The binder covers a largely helical patch on a sulfurtransferase from Gammaproteobacteria. A helix near the target's N-terminus and the loop after it form one part of this surface, and the C-terminal end of the chain forms the other. The binder is a 93-residue minibinder. All structures and outcomes here come from computational prediction, and none has been tested by experiment.

Target sequence: MIIPASDLITAAKSNCDCLDHVQAKLFFDRNEDTIVIDVREPKEAESSKLKESVNIPRGLLEMKIMDICDKHDAPILVHCKTGGRASLSANTLQIMGYSNVHVIVADYDDLKMTFG

Starting binder sequence: NNNLTRGNRRISYEESERLVLASFGVIKKKSDEEFPQAKADASENLKYILERAQSREDKERLFKLAEEMARLSKHAGPLLEMVENLRRIVMSQ

In silico complex, binder last:
């Protein structure tokens, strides 16, 4: 039996604080120390990225996140293209001990337009 | 001590306009079943945005924009009521 990716993502989203792109922008504005992580592949970020974000491809996240953020309670927003990879990434960060992780569930184009 | 944080700053008209449009974009993507919660969330977000406009003139422009966006929705009645309630709250401050 193989679990479909959609079921895995649904479960991950249920374990995370999920924000739409407006909620995410307002969260970012309210919290000056917010770290925004873009877990898309480098080519996606090369074509367009939020100026506020750091691109750490999902496959490298665990190995690189400590270089960006060593405080377990720092506010972190995670996004990808639609929220699936971001929700899986957020679960991994929670397992590592990051306690203040939020997932942006939104199409990247909407997110980019909202952040400006 | 009058320190301003990022959360207390004024929002330019251009940024506010973008956020108002995005707020109605979120509502548009929600199902009819999801609409009551989407309206509640949007009301909270719009209140935050409108309170931080740089001037009364900007607030009026943003409320007119919000009214136009509400009229274009399949949920125009409830959304116009929401915008009217926000106008009363925000413009009385």
């Amino acid at each position: 039996m193989i679990i479909p990716a959609s079921d895995l993502i649904t479960a991950a989203k249920s374990n995370c604080d999920c924000l739409d792109h407006v909620q995410a922008k307002l969260f970012f504005d309210r919290n000056e120390d917010t770290i925004v992580i873009d877990v898309r592949e480098p080519k996606e970020a090369e074509s367009s990225k939020l100026k506020e974000s750091v691109n750490i491809p999902r496959g490298l996240l665990e190995m690189k996140i400590m270089d960006i953020c060593d405080k377990h309670d720092a506010p972190i927003l995670v996004h990808c293209k639609t929220g699936g990879r971001a929700s899986l990434s957020a679960n991994t960060l929670q397992i590592m001990g990051y306690s203040n992780v939020h997932v942006i569930v939104a199409d990247y184009d909407d997110l980019k337009m909202t952040f400006g | 001590n009058n320190n301003l944080t990022r959360g207390n700053r004024r929002i330019s008209y251009e940024e506010s306009e973008r956020l108002v449009l995005a707020s109605f974009g979120v509502i548009k993507k929600k199902s009819d079943e999801e609409f009551p919660q989407a309206k509640a969330d949007a009301s909270e977000n719009l209140k935050y945005i409108l309170e931080r406009a740089q001037s009364r003139e900007d607030k009026e422009r943003l409320f007119k924009l919000a009214e136009e966006m509400a009229r274009l929705s399949k949920h125009a009645g409830p959304l116009l009521e929401m915008v009217e309630n926000l106008r009363r709250i925000v413009m009385s401050q």

At the start, Arg6 and Gly7 in the binder's first helix hydrogen-bond to the target backbone between Phe28 and Glu32. In its second helix, Glu15 and Leu19 meet target Lys25, Arg18 bonds to the backbone of target Met113 and Thr114, Val26 rests on target Asp20, and Lys29 pairs with target Asp107 and Asp110. From the third helix, Asn45 and Tyr48 lie over target Val22, Leu26 and Arg30. Every swap is in the binder, and each mutant is compared with the reference, the best design up to that point.

K39L raises predicted affinity. Neither lysine nor leucine at this third-helix position makes a steady contact with the target, so the interface does not explain the gain. Leucine may suit the binder's own fold better. This mutant becomes the reference.

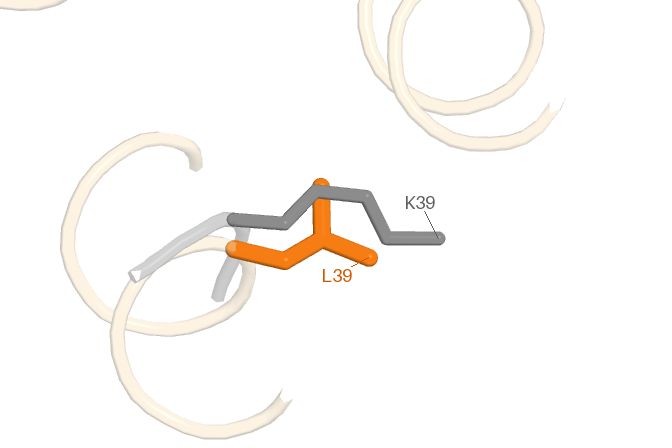
K39L, with no target residue near enough to draw; in the close-ups the old side chain is gray, the new one orange and target residues blue. Throughout, dashed lines are the polar contacts of just the one model drawn; the text counts only contacts that most of the models share.

E15D/R18E/N45L is expected to be a much weaker binder. The model cannot place it on the target with confidence. The swaps shorten the acid that pairs with target Lys25, reverse the charge facing the Met113 and Thr114 backbone, and replace a polar side chain over Val22 and Leu26 with a hydrophobic one. Their separate effects are unknown.

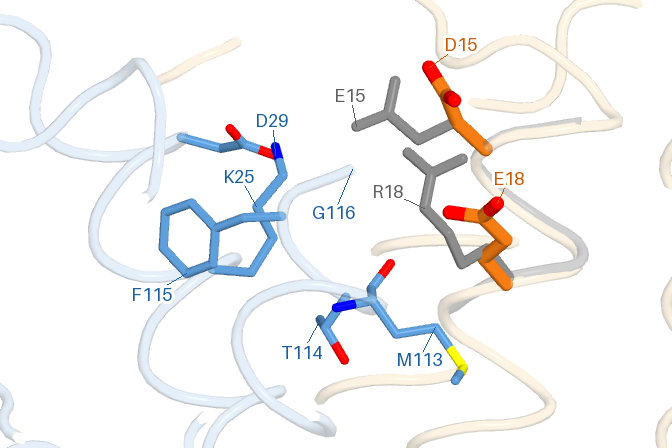
R18E and E15D overlaid on the earlier design's pose, with target Lys25, Asp29 and Met113 to Gly116.

With A22V, predicted affinity falls sharply. Binder Ala22, in the second helix, only grazes target His21, Val22 and Thr114, whereas valine sits against target Val22. The added contact may come at the cost of crowding, and a β-branched residue is also less suited to a helix than alanine.

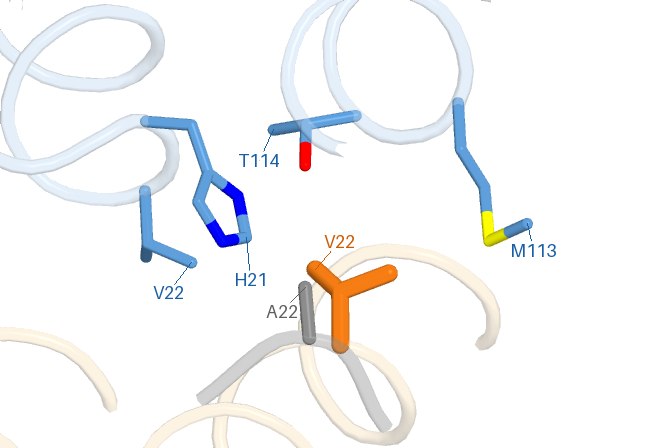
A22V beside target His21, Val22, Met113 and Thr114.

E15K/V26H/D41E is computed to be strongly unfavorable. No reliable binding mode emerges. In the reference, binder Glu15 pairs with target Lys25, Val26 touches target Asp20, and Asp41 in the third helix hydrogen-bonds to target Gln23. Putting a lysine opposite Lys25 plausibly causes repulsion, but the other two swaps may contribute as well.

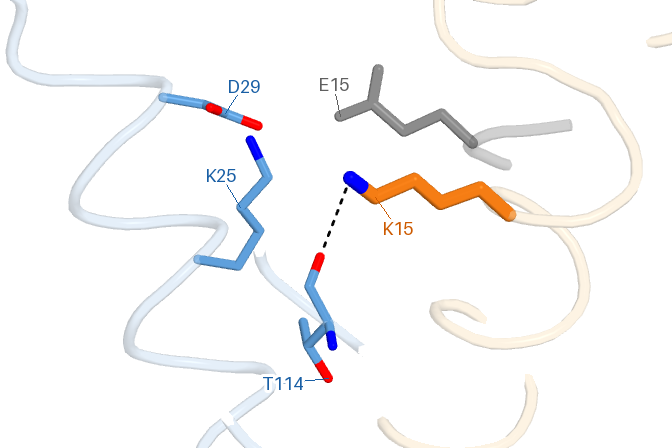
E15K with target Lys25, Asp29 and Thr114.

A22N is expected to hurt. Asparagine leans on target His21 and hydrogen-bonds to Thr114, both of which alanine merely brushes. Like valine, it adds contact without a predicted benefit, which suggests that this position has room only for a small, helix-friendly residue.

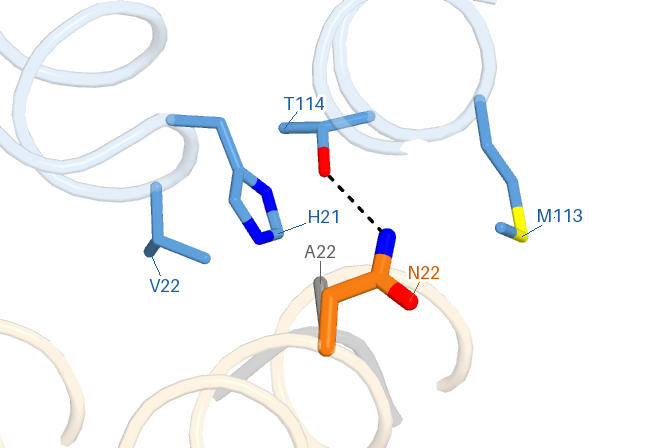
A22N among target His21, Val22, Met113 and Thr114.

Predicted affinity drops steeply for R18S/K29Y/D41S. Its placement on the target is uncertain. The swaps remove three charged side chains: Arg18, which bonds to the target's C-terminal backbone, Lys29, which pairs with target Asp110, and Asp41, which bonds to target Gln23. Serine probably lacks the reach, and tyrosine cannot form a salt bridge, though no single swap can be blamed.

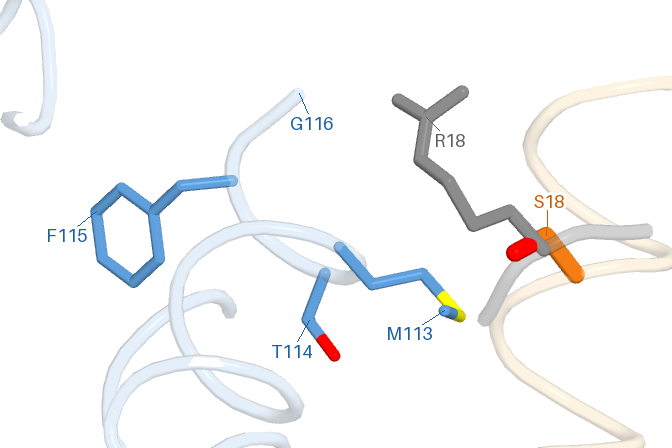
R18S facing target Met113, Thr114, Phe115 and Gly116.

R18K/A22P/Y48M is expected to bind far more weakly. The prediction does not settle on a trustworthy complex. Lysine keeps the charge of binder Arg18 but offers fewer hydrogen-bond donors, proline tends to disrupt a helix, and methionine lacks the ring that Tyr48 lays on target Leu26 and Arg30. Any of these could matter.

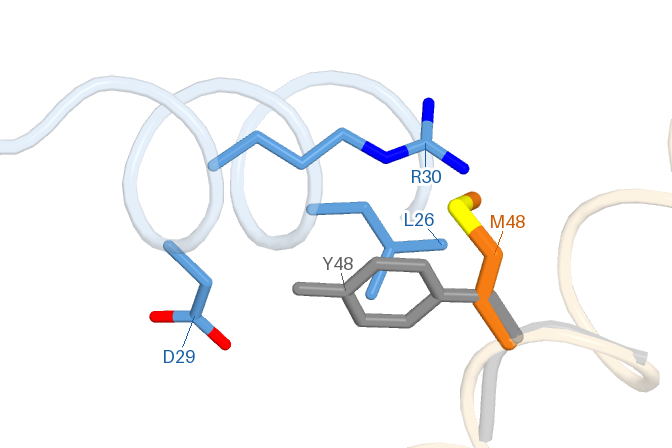
Y48M overlaid on the earlier design's pose, with target Leu26, Asp29 and Arg30.

R18I causes a large fall in predicted affinity. Isoleucine touches target Met113, but its side chain cannot donate the hydrogen bonds that arginine makes to the backbone of Met113 and Thr114. Farther away, binder Arg6 loses its bond to target Phe28 and its packing against Phe28 and Asp29. Arg18 therefore seems to help seat the binder as a whole.

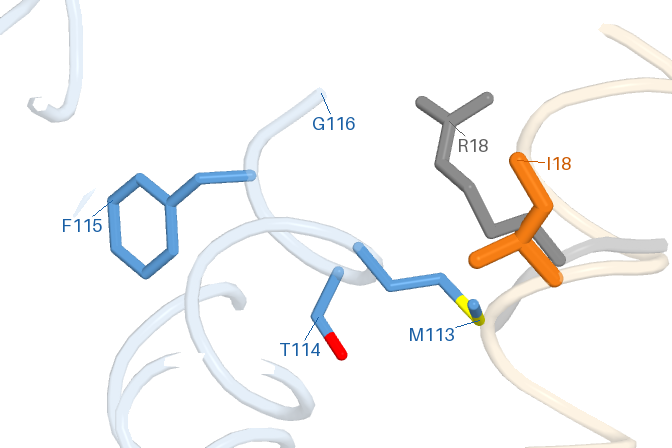
R18I next to target Met113, Thr114, Phe115 and Gly116.

D41L is computed to be unfavorable. Leucine still meets target Gln23, but nonpolar contact replaces the aspartate's hydrogen bond, and binder Arg6 loses its bonds to the backbone of target Asn31 and Glu32. The glutamine amide appears better served by a polar partner.

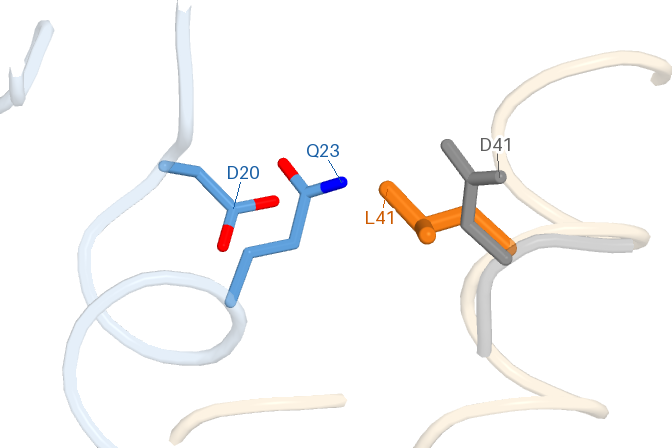
D41L with target Asp20 and Gln23.

E15L lowers predicted affinity. Leucine lies along target Lys25 where glutamate formed a salt bridge. Binder Arg6 also loses contact with target Phe28, and Gly7 loses its backbone bond to target Asp29. Although the swap removes a negative charge from near Asp29, that apparently does not make up for these losses.

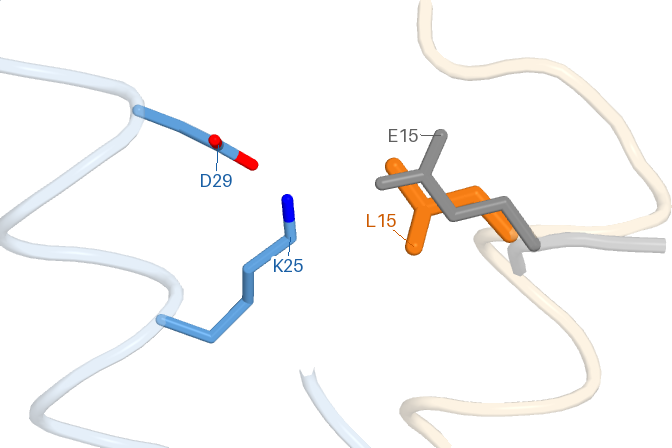
E15L with target Lys25 and Asp29.

For E15Y/R18Q/A22Y, the model predicts much weaker binding. It finds no dependable arrangement of the two chains. The mutant gives up the acid facing target Lys25 and the arginine facing Met113 and Thr114, and it puts a large ring in place of binder Ala22. Single swaps have shown all three positions to be sensitive, so the damage may be shared.

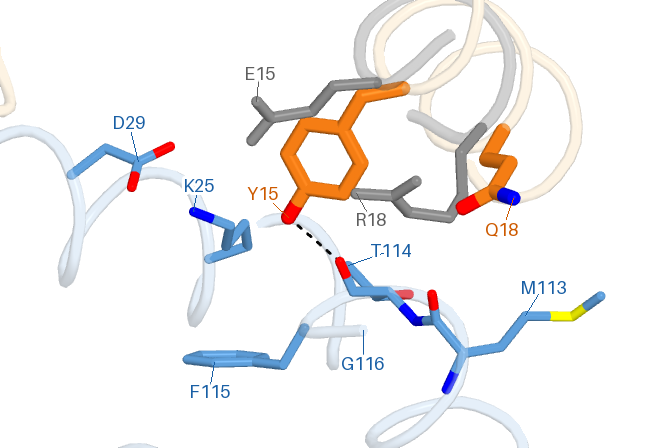
E15Y and R18Q with target Lys25, Asp29 and Met113 to Gly116.

I11F is expected to be a stronger binder. Ile11, in the loop between the binder's first two helices, has no lasting contact with the target, while phenylalanine reaches Asp29 and rests against it. Binder Tyr48 gains a hydrogen bond to that same aspartate, and Glu15 no longer sits close to its like charge. The larger ring may fill a gap and improve the surroundings of Asp29. This mutant is the new reference.

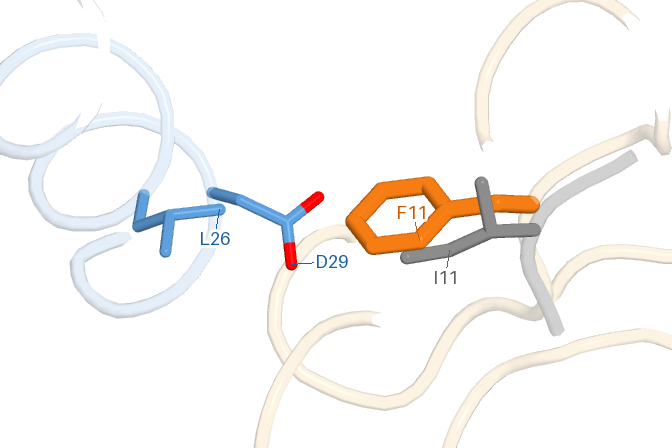
I11F near target Leu26 and Asp29.

R18D is expected to hurt badly. In the current reference, binder Arg18 bonds to the backbone of target Met113 and Thr114 and lies against both residues and Gly116. Aspartate keeps none of this. A short, negative side chain is probably a poor match for the carbonyl oxygens at the end of a helix and for the nearby C-terminus.

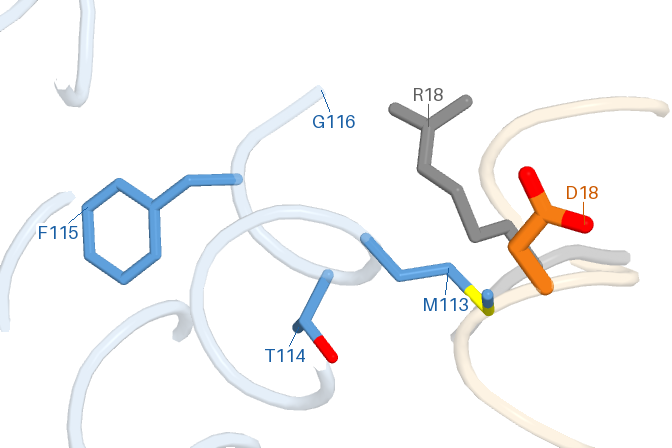
R18D opposite target Met113, Thr114, Phe115 and Gly116.

S23F is computed to be very unfavorable. Serine and phenylalanine at this second-helix position both make only glancing contact with target Val22, so the ring adds little. Meanwhile, binder Arg18 loses its bond to target Thr114, and Asn45 comes away from Val22. The extra bulk may shift the binder's helices.

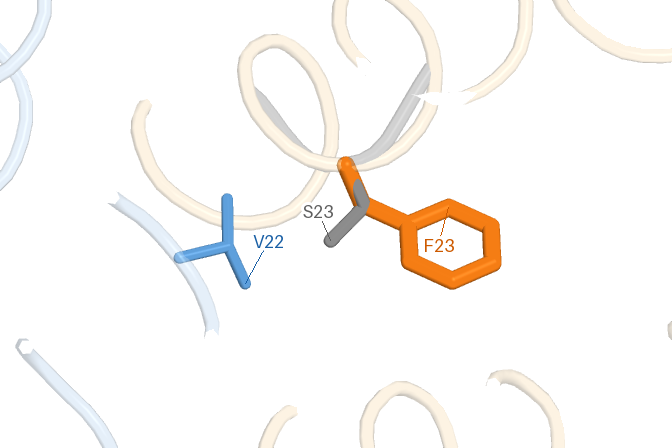
S23F with target Val22.

G7R leaves predicted affinity about the same. Arginine only skims target Asp29 and Arg30, and the backbone hydrogen bond from glycine to Asp29 is gone, as is the bond from binder Arg18 to target Thr114. The contacts do not explain why these losses cost so little. The reference is unchanged.

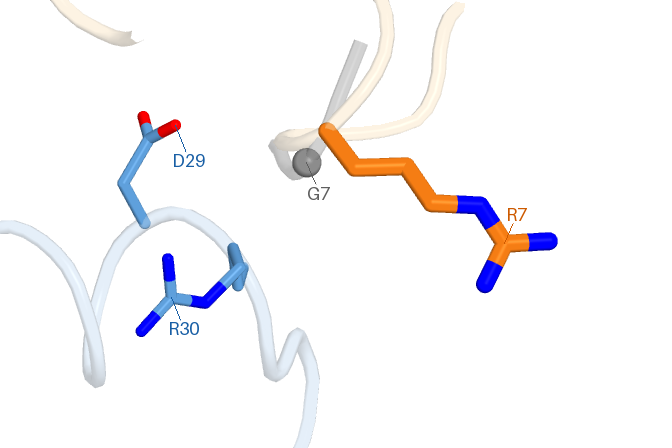
G7R beside target Asp29 and Arg30.

G7K/S16A/N45S is expected to help. Binder Lys7 keeps the backbone bond to target Asp29 and adds packing against Arg30, while Arg6 gains a bond from its own backbone to target Glu32. Ala16, like the serine before it, has no steady target contact, though it may stabilize the second helix. Ser45 only lightly touches target Val22, Gln23 and Leu26, and Arg18 packs less on Met113. The gain cannot be assigned to one swap, and all three are kept.

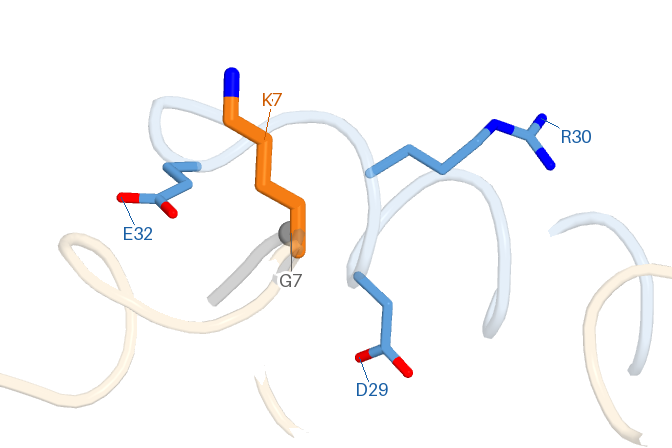
G7K with target Asp29, Arg30 and Glu32.

That mutant is the best design overall. It carries G7K/I11F/S16A/K39L/N45S, has a confidently modelled interface, and is expected to be a much stronger binder than the starting design.

Final binder sequence: NNNLTRKNRRFSYEEAERLVLASFGVIKKKSDEEFPQALADASESLKYILERAQSREDKERLFKLAEEMARLSKHAGPLLEMVENLRRIVMSQ

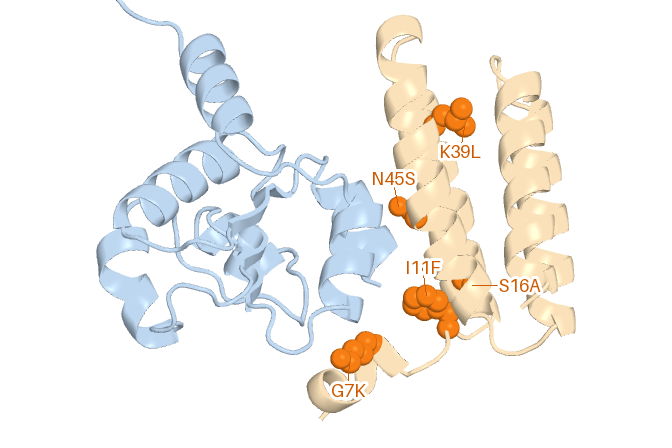
The whole final complex, with the target pale blue, the binder pale orange and side chains that differ from the start shown as orange spheres.

For this target, the predictions favor a binder that hydrogen-bonds to exposed backbone at two places. Binder Arg6 and the main chain of residue 7 hold the stretch from target Phe28 to Glu32, and binder Arg18 holds the helix end at Met113. Between these anchors, the best design places Phe11 on target Asp29, Leu19 on Lys25, Val26 on Asp20 and His21, and Tyr48 and Ile49 on Leu26. Binder Lys29 supplies a positive charge for target Asp107 and Asp110. Of these supporting positions, only 11 is tested by a single swap, and there an aromatic ring is preferred to isoleucine.

The predictions also favor keeping binder positions 22 and 23 small, and keeping acids at 15 and 41 in preference to leucine, even though those acids are not among the final model's main contacts. They argue against replacing Arg18, trading polar pairings for hydrophobic contact, and adding bulk near target Val22.